Engineer: How does a binder grip a surface that mixes greasy side chains with histidines, positive charges and exposed backbone? That is the problem at this site on an SCP domain-containing protein from a Verrucomicrobiales bacterium. The binder is a nanobody, numbered sequentially along its chain rather than by an antibody scheme.

Target: MGDNDKIAAKENVPDDERKGIQEVNEWRLLLGLNALIIDSKLCDASRGHSEDMERHKFFAHESPLAGKKTPWDRAANEGTKASGENIFMGSTLPAAANKGWFYSPGHHKNMFKGSHKQIGLGRYGRHWTQMFG

Starting nanobody: EVQLVESGGGLVQPGGSLRLSCAASGRTSDIYQMGWFRQAPGQEREFVALILRGVDFTDYSDSAKGRFTISRDNAKNTVYLQMNSLKPEDTGVYFCAADVDDGRDRFYWGQGTQVTVSS

A model of the two together, with the target as the first chain:
């Protein structure tokens, strides 16, 4: 938790993305799970996918754009690895995305998987992408 | 797997009101949010309002805040958009949308209902 504030400051993670990650970690700790460490490269991959979905008018884990098909491709393009992804459209508020995922069984399971160690969160417009590593 | 049918559009004078409805059918248990978008001719589709399932949470575009209210009736699998103080710039086709947690995160759209605010 405290290390993530330092990472976010150093890596210039936008405040709404930082707050969204903080909320997930607060929930994870209450459930007896490890806090996830911010990976700014997963944030970059997430924000890039959110931008692509907004600009290219699609909503899917698989991108139609060359070289960006899977969440794993997008993470690798940034020099990191992903093991899960959630996506959301509609609000600019991180709490909206997180609540939508929390109260959705498949998304909930992904957010609270015990094997995750890292997290990235990225917004563009009203699109959110959340990636785990 | 999820079908959405909008109704309630029409012609209204500026300052007037309309209530849109969106009935969801099919595998509705997988829906985790519903919302409204609109599209004027020659414009891109834009967000209007959303409502989450399972928690009391709504959000609105800046243009909708204070004038529009989204609500739901879970027993009927229906969401509503109450539109008050309508302006000519609200004219467009209003689409209901549902975001579905089915392992692929598919977003379903209705056919749209026309709203015309004539000045």
């Amino acid at each position: 938790m405290g290390d993530n504030d330092k990472i976010a400051a150093k890596e210039n993670v936008p405040d709404d993305e930082r707050k969204g990650i903080q909320e997930v970690n607060e929930w994870r700790l209450l459930l007896g799970l490890n806090a996830l460490i911010i990976d700014s490269k997963l944030c970059d991959a997430s924000r890039g996918h959110s931008e692509d979905m907004e600009r290219h008018k699609f909503f899917a884990h698989e991108s139609p754009l060359a070289g960006k098909k899977t969440p794993w491709d997008r993470a690798a393009n940034e020099g990191t690895k992903a093991s899960g992804e959630n996506i959301f459209m509609g609000s600019t508020l991180p709490a909206a995305a997180n609540k939508g995922w929390f109260y959705s069984p498949g998304h909930h399971k992904n957010m609270f998987k015990g094997s995750h160690k890292q997290i990235g969160l990225g917004r563009y417009g009203r699109h959110w992408t959340q990636m785990f590593g | 797997e999820v079908q959405l049918v909008e109704s309630g559009g029409g012609l209204v004078q500026p300052g007037g009101s309309l209530r849109l409805s969106c009935a969801a059918s099919g595998r509705t248990s997988d829906i985790y949010q519903m919302g409204w978008f609109r599209q004027a001719p020659g414009q891109e589709r834009e967000f209007v309002a959303l409502i989450l399932r399972g928690v009391d949470f709504t959000d609105y575009s800046d243009s909708a805040k204070g004038r529009f209210t989204i609500s739901r009736d879970n027993a009927k699998n229906t969401v509503y958009l109450q539109m008050n103080s309508l302006k000519p710039e609200d004219t467009g086709v209003y689409f209901c949308a549902a975001d579905v947690d089915d392992g692929r995160d598919r977003f379903y759209w209705g056919q749209g209902t026309q709203v015309t605010v004539s000045s």

Analyst: The site has a strand running from Ile87 to Met89, a helical stretch bearing Lys99, Tyr103 and His107, and surrounding loops. All structures and binding outcomes here are computed, not measured. Each variant is compared with the working design, the best one up to that point.

Engineer: Is binding lost with Asp101Leu, in CDR3?

Analyst: Yes, predicted binding declines sharply. Asp101 hydrogen-bonds to the target's Ser104 and to the backbone of Gly106 and His107. Leucine cannot make those bonds, but the variant has no reliable pose, so the cause remains uncertain.

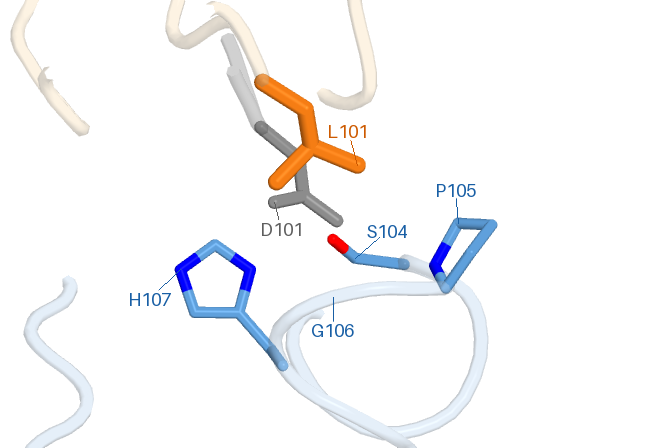
Asp101Leu beside target Ser104, Gly106 and His107, with the old side chain gray, the new one orange and target residues blue. Throughout, dashed lines are the polar contacts of just the one model drawn; the text follows the consensus of the predictions, so the two can differ.

Engineer: Where does Asp105Asn, also in CDR3, land relative to the working design?

Analyst: Far below it in predicted binding. Asp105 hydrogen-bonds to the target's His61 and His107 and rests against Ile87. Asparagine keeps those bonds and loses only the packing against His107. Since the shape hardly changes, I infer that the negative charge matters between these histidines.

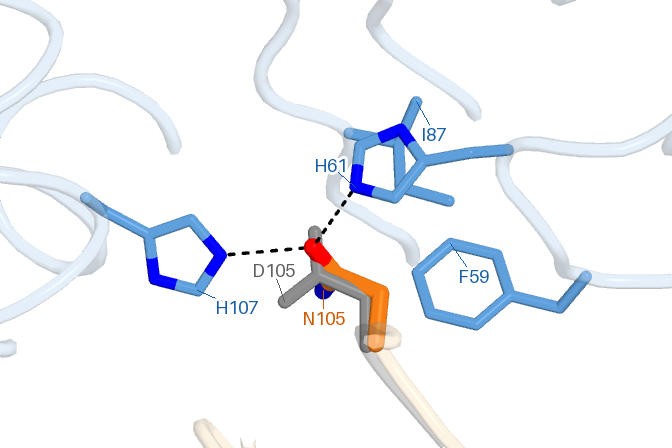
Asp105Asn with target Phe59, His61, Ile87 and His107.

Engineer: Briefly, Asp105Leu and binding?

Analyst: It impairs predicted binding severely. No trustworthy pose emerges, but leucine offers the target's histidines neither charge nor hydrogen bonds, which plausibly explains the drop.

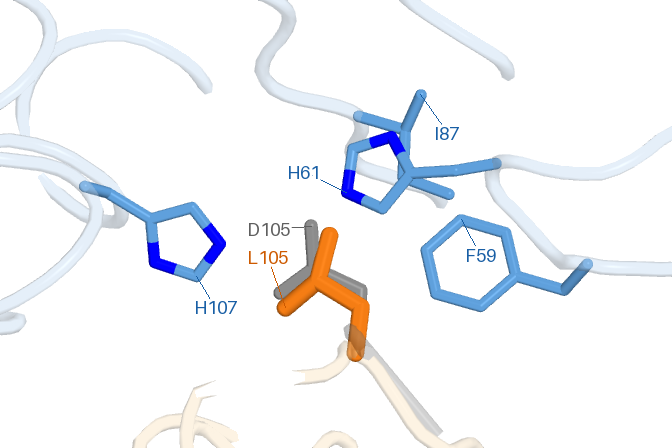
Asp105Leu near target His61, Ile87 and His107.

Engineer: True or false: Val55Leu, in CDR2, would boost affinity.

Analyst: False; computed affinity goes far down. Val55 lies against Lys99 and Tyr103 on the target's helix. Leucine is longer and branches farther from the backbone, which might fit poorly, though without a dependable pose that is conjecture.

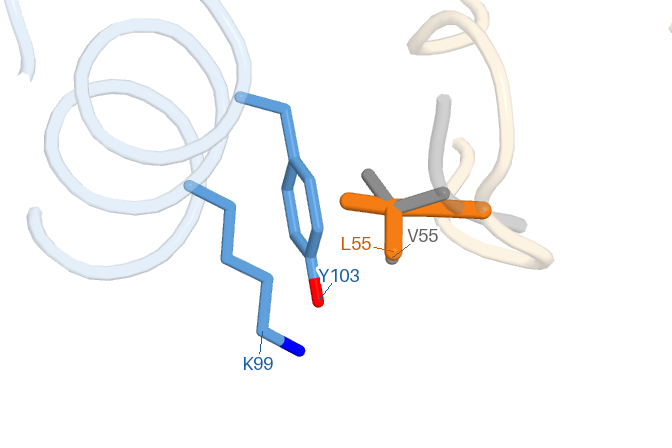
Val55Leu beside target Lys99 and Tyr103.

Engineer: Is Asp105Val an upgrade?

Analyst: No, it's a large predicted downgrade. Valine gives up the bonds to the target's histidines and only grazes its Phe59. Elsewhere, binder Tyr32 loses contact with target Phe88, and binder Asp59 stops packing against target Ser91. Every replacement tried for Asp105 removes the charge, and every one fares badly.

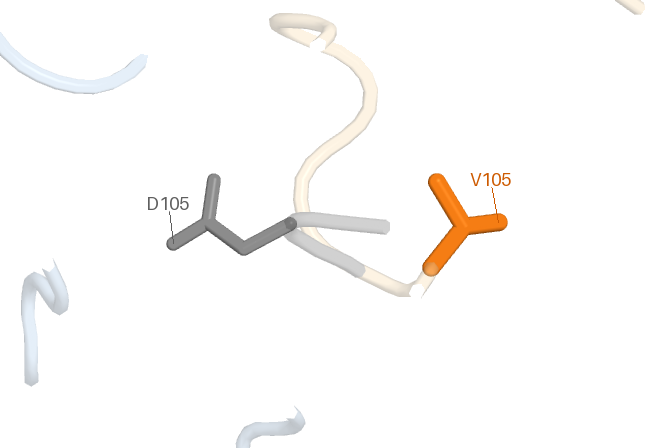
Asp105Val with the old binder laid onto the new pose, where no target residue is close enough to be drawn.

Engineer: Is binding lost with Asp101Tyr?

Analyst: No, the prediction is a gain, and this becomes the working design. Tyrosine drops the aspartate's hydrogen bonds but still lies against the target's Gly106 and His107. Binder Val55 also loses contact with target Lys99, and binder Asp105 stops packing against His107. A broad ring may cover this patch well, although the contacts alone don't explain the gain. The lost hydrogen bonds evidently cannot be the whole reason leucine fares so poorly here.

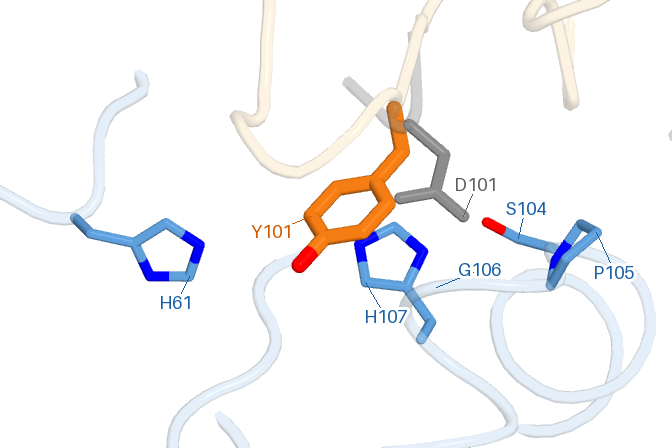
Asp101Tyr with target His61, Ser104, Gly106 and His107.

Engineer: Where does Val55Ile land?

Analyst: On par in predicted binding, so valine stays. Both residues rest on the target's Tyr103. Unlike leucine, both branch right next to the backbone, which may be the shape this position prefers.

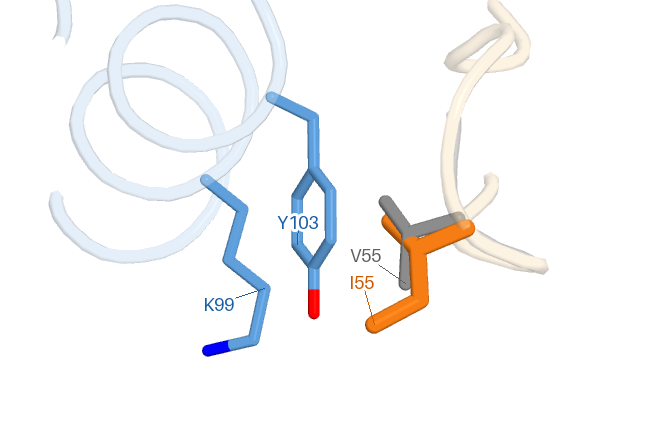
Val55Ile beside target Lys99 and Tyr103.

Engineer: What does Asp99Gln, in CDR3, do to binding?

Analyst: It improves predicted binding and joins Tyr101 in the working design. Asp99 only brushes the target's Phe59 and Met89. Glutamine packs against both and hydrogen-bonds to the Met89 backbone, while binder Tyr32 regains its bond to the backbone of target Ile87. A longer, neutral side chain seems to suit a greasy spot with a backbone partner within reach.

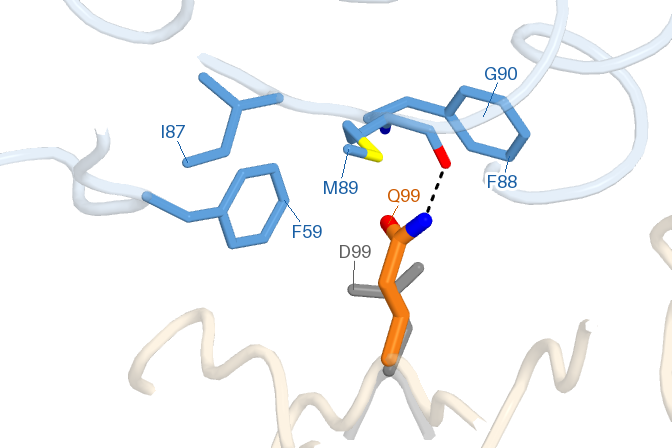
Asp99Gln with target Phe59 and the strand from Ile87 to Met89.

Engineer: True or false: with Gln99 in place, Val55Ile would raise affinity.

Analyst: False; modelled affinity stays about level, and valine remains. Isoleucine now reaches the target's Lys99 as well as Tyr103, but the added contact brings no clear benefit.

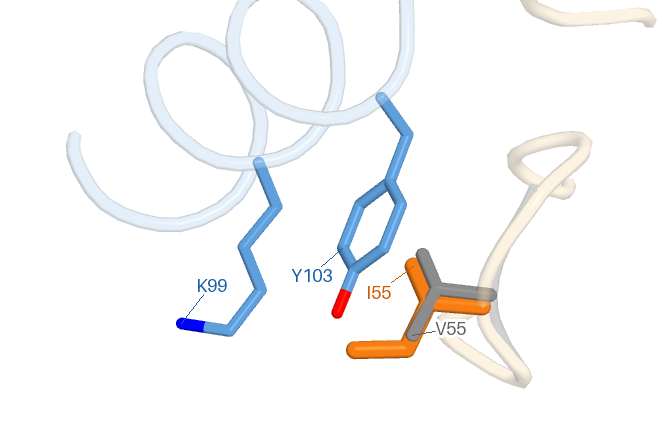
Val55Ile in the Gln99 background, with target Lys99 and Tyr103.

Engineer: Is Asp59Asn, in CDR2, an upgrade?

Analyst: No, it's a steep downgrade in the prediction. Binder Asp59 hydrogen-bonds to the target's Ser91 and packs against Ser91 and Leu93. In the starting design it also forms a salt bridge with target Arg126, so its charge may matter. The asparagine variant yields no credible pose against which to check that.

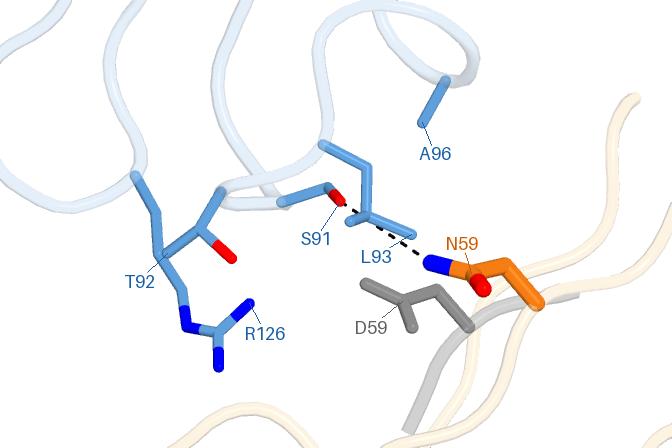
Asp59Asn near target Ser91, Leu93 and Arg126.

Engineer: Does binding suffer with Gln99Val?

Analyst: Yes, predicted binding declines. Valine still touches the target's Phe59 but loses Met89, including the backbone bond. Binder Tyr32 loses its hold on target Ile87 and Phe88, and binder Asp105 stops packing against His61. Being neutral appears insufficient here; glutamine's reach and amide probably both help.

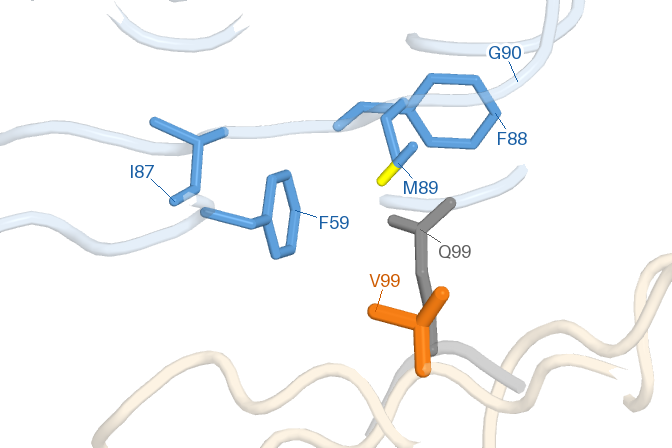
Gln99Val with target Phe59, Ile87, Phe88 and Met89.

Engineer: Where does Phe107Leu, in CDR3, land?

Analyst: Above the working design in predicted binding, so it is carried forward with Tyr101 and Gln99. The binder's phenylalanine lies against target Phe59 and Met89, whereas leucine touches only Phe59. A smaller hydrophobic side chain might sit more comfortably, but the contacts don't show why it does better.

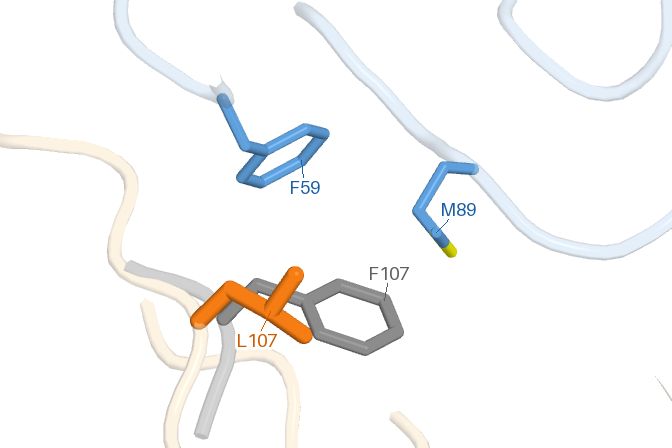
Phe107Leu beside target Phe59 and Met89.

Engineer: And the effect of Phe57Gly, in CDR2?

Analyst: It greatly impairs computed binding. The binder's ring covers Ala95, Ala96 and Lys99 on the target's helix, while glycine scarcely reaches Lys99. Binder Val55 picks up contact with that lysine, but binder Tyr32 loses target Phe88 and Gly100. Removing the ring probably uncovers a hydrophobic patch, and glycine may also loosen the loop.

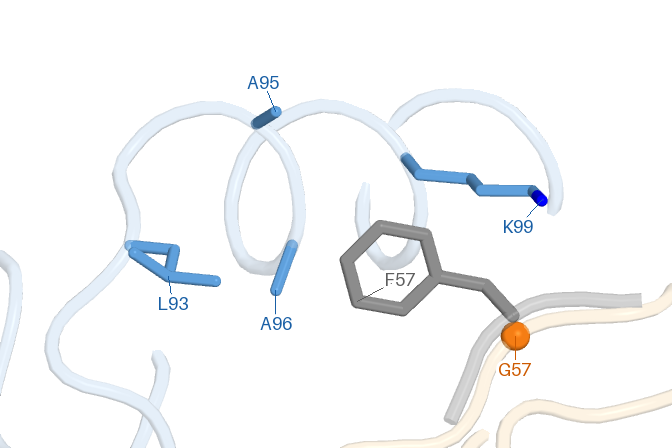
Phe57Gly with target Leu93, Ala95, Ala96 and Lys99.

Engineer: True or false: Leu50Phe, in CDR2, would strengthen binding.

Analyst: False; predicted affinity goes down. Leu50 sits against the target's Gly90 and Ser91. Phenylalanine keeps both and adds Phe88, and binder Asp59 recovers its salt bridge with Arg126. However, binder Leu52 loses Phe88, and Asp59 loses target Leu93. The ring seems to gain its contact by displacing its neighbours.

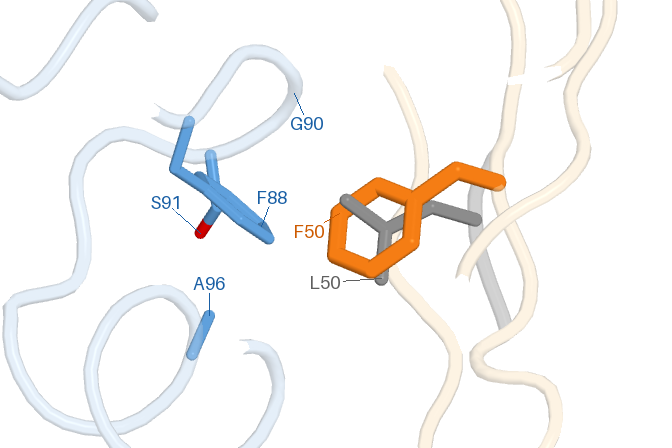
Leu50Phe with target Phe88, Gly90 and Ser91.

Engineer: Is Leu52Tyr, in the same loop, an upgrade?

Analyst: No, it's a predicted downgrade. Tyrosine keeps leucine's contacts with the target's Phe88, Lys99 and Gly100 and adds a hydrogen bond to the Ala96 backbone. Binder Val55 also reaches Lys99. But binder Tyr32 and Gln33 lose their bonds to the backbone of target Ile87 and Met89, and Tyr32 comes off Phe88. The extra bulk likely disturbs the grip on the strand.

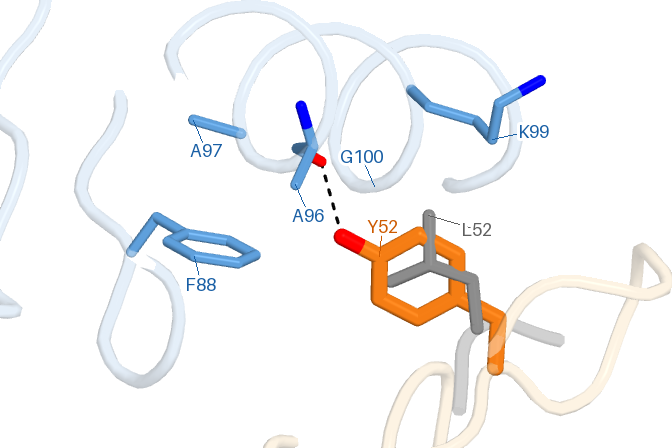
Leu52Tyr with target Phe88, Ala96, Lys99 and Gly100.

Engineer: Is binding lost with Tyr32Lys, in CDR1?

Analyst: Yes, modelled binding falls steeply. Tyr32 bonds to the backbone of target Ile87 and packs against Phe88, Gly100, Ser104 and His107, tying strand to helix. Lysine keeps only Ser104. Binder Gln99 moves its backbone bond from Met89 to Ile87 and stops packing against Met89. A flexible, charged chain appears unable to fill the ring's space.

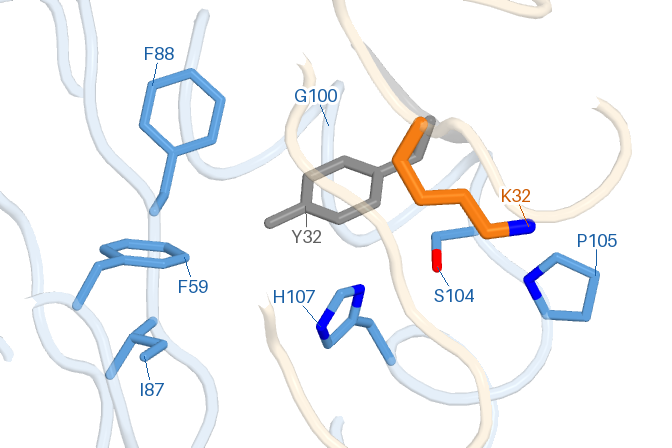
Tyr32Lys with target Ile87, Phe88, Gly100, Ser104 and His107.

Engineer: Where does Tyr101Met land?

Analyst: About level in predicted binding, so tyrosine stays. Methionine lies against the target's Gly106 and His107 just as tyrosine does, suggesting that a ring is not essential. Both are longer than leucine and lack its aliphatic fork, which may matter, though leucine was tried in an earlier background.

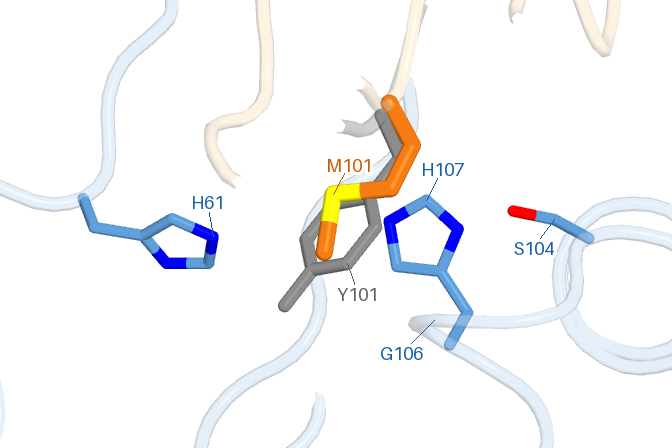
Tyr101Met with target His61, Ser104, Gly106 and His107.

Engineer: Which design comes out best overall?

Analyst: The one carrying Asp99Gln, Asp101Tyr and Phe107Leu, all in CDR3. Its predicted binding is far better than the starting design's, and its interface is modelled with confidence.

Final nanobody: EVQLVESGGGLVQPGGSLRLSCAASGRTSDIYQMGWFRQAPGQEREFVALILRGVDFTDYSDSAKGRFTISRDNAKNTVYLQMNSLKPEDTGVYFCAAQVYDGRDRLYWGQGTQVTVSS

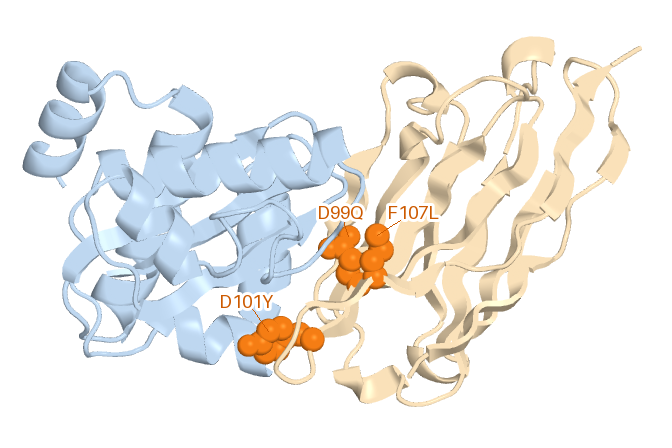
The final complex, with the target pale blue, the binder pale orange and the side chains that differ from the start as orange spheres.

Engineer: So what does this target want from a binder?

Analyst: The predictions favor aspartate at binder position 105, between the target's histidines, and at 59, by its Ser91. Even asparagine is a poor substitute at either. They also favor keeping the binder's aromatic Tyr32, spanning strand and helix, and Phe57, covering the helix's alanines. Glutamine suits binder position 99, where it joins Gln33 in bonding to the target's Met89 backbone.

Elsewhere in the binder, they favor tyrosine or methionine at 101, valine or isoleucine at 55, and leucine at 50, 52 and 107. The framework's Phe37, Glu44 and Phe47 also touch the target, but they are untested.

The predictions argue against neutralizing Asp59 or Asp105, removing the rings at 32 and 57, shortening Gln99, putting leucine at 55 or 101, and adding rings at 50 or 52, where new contacts come at the expense of neighbouring ones.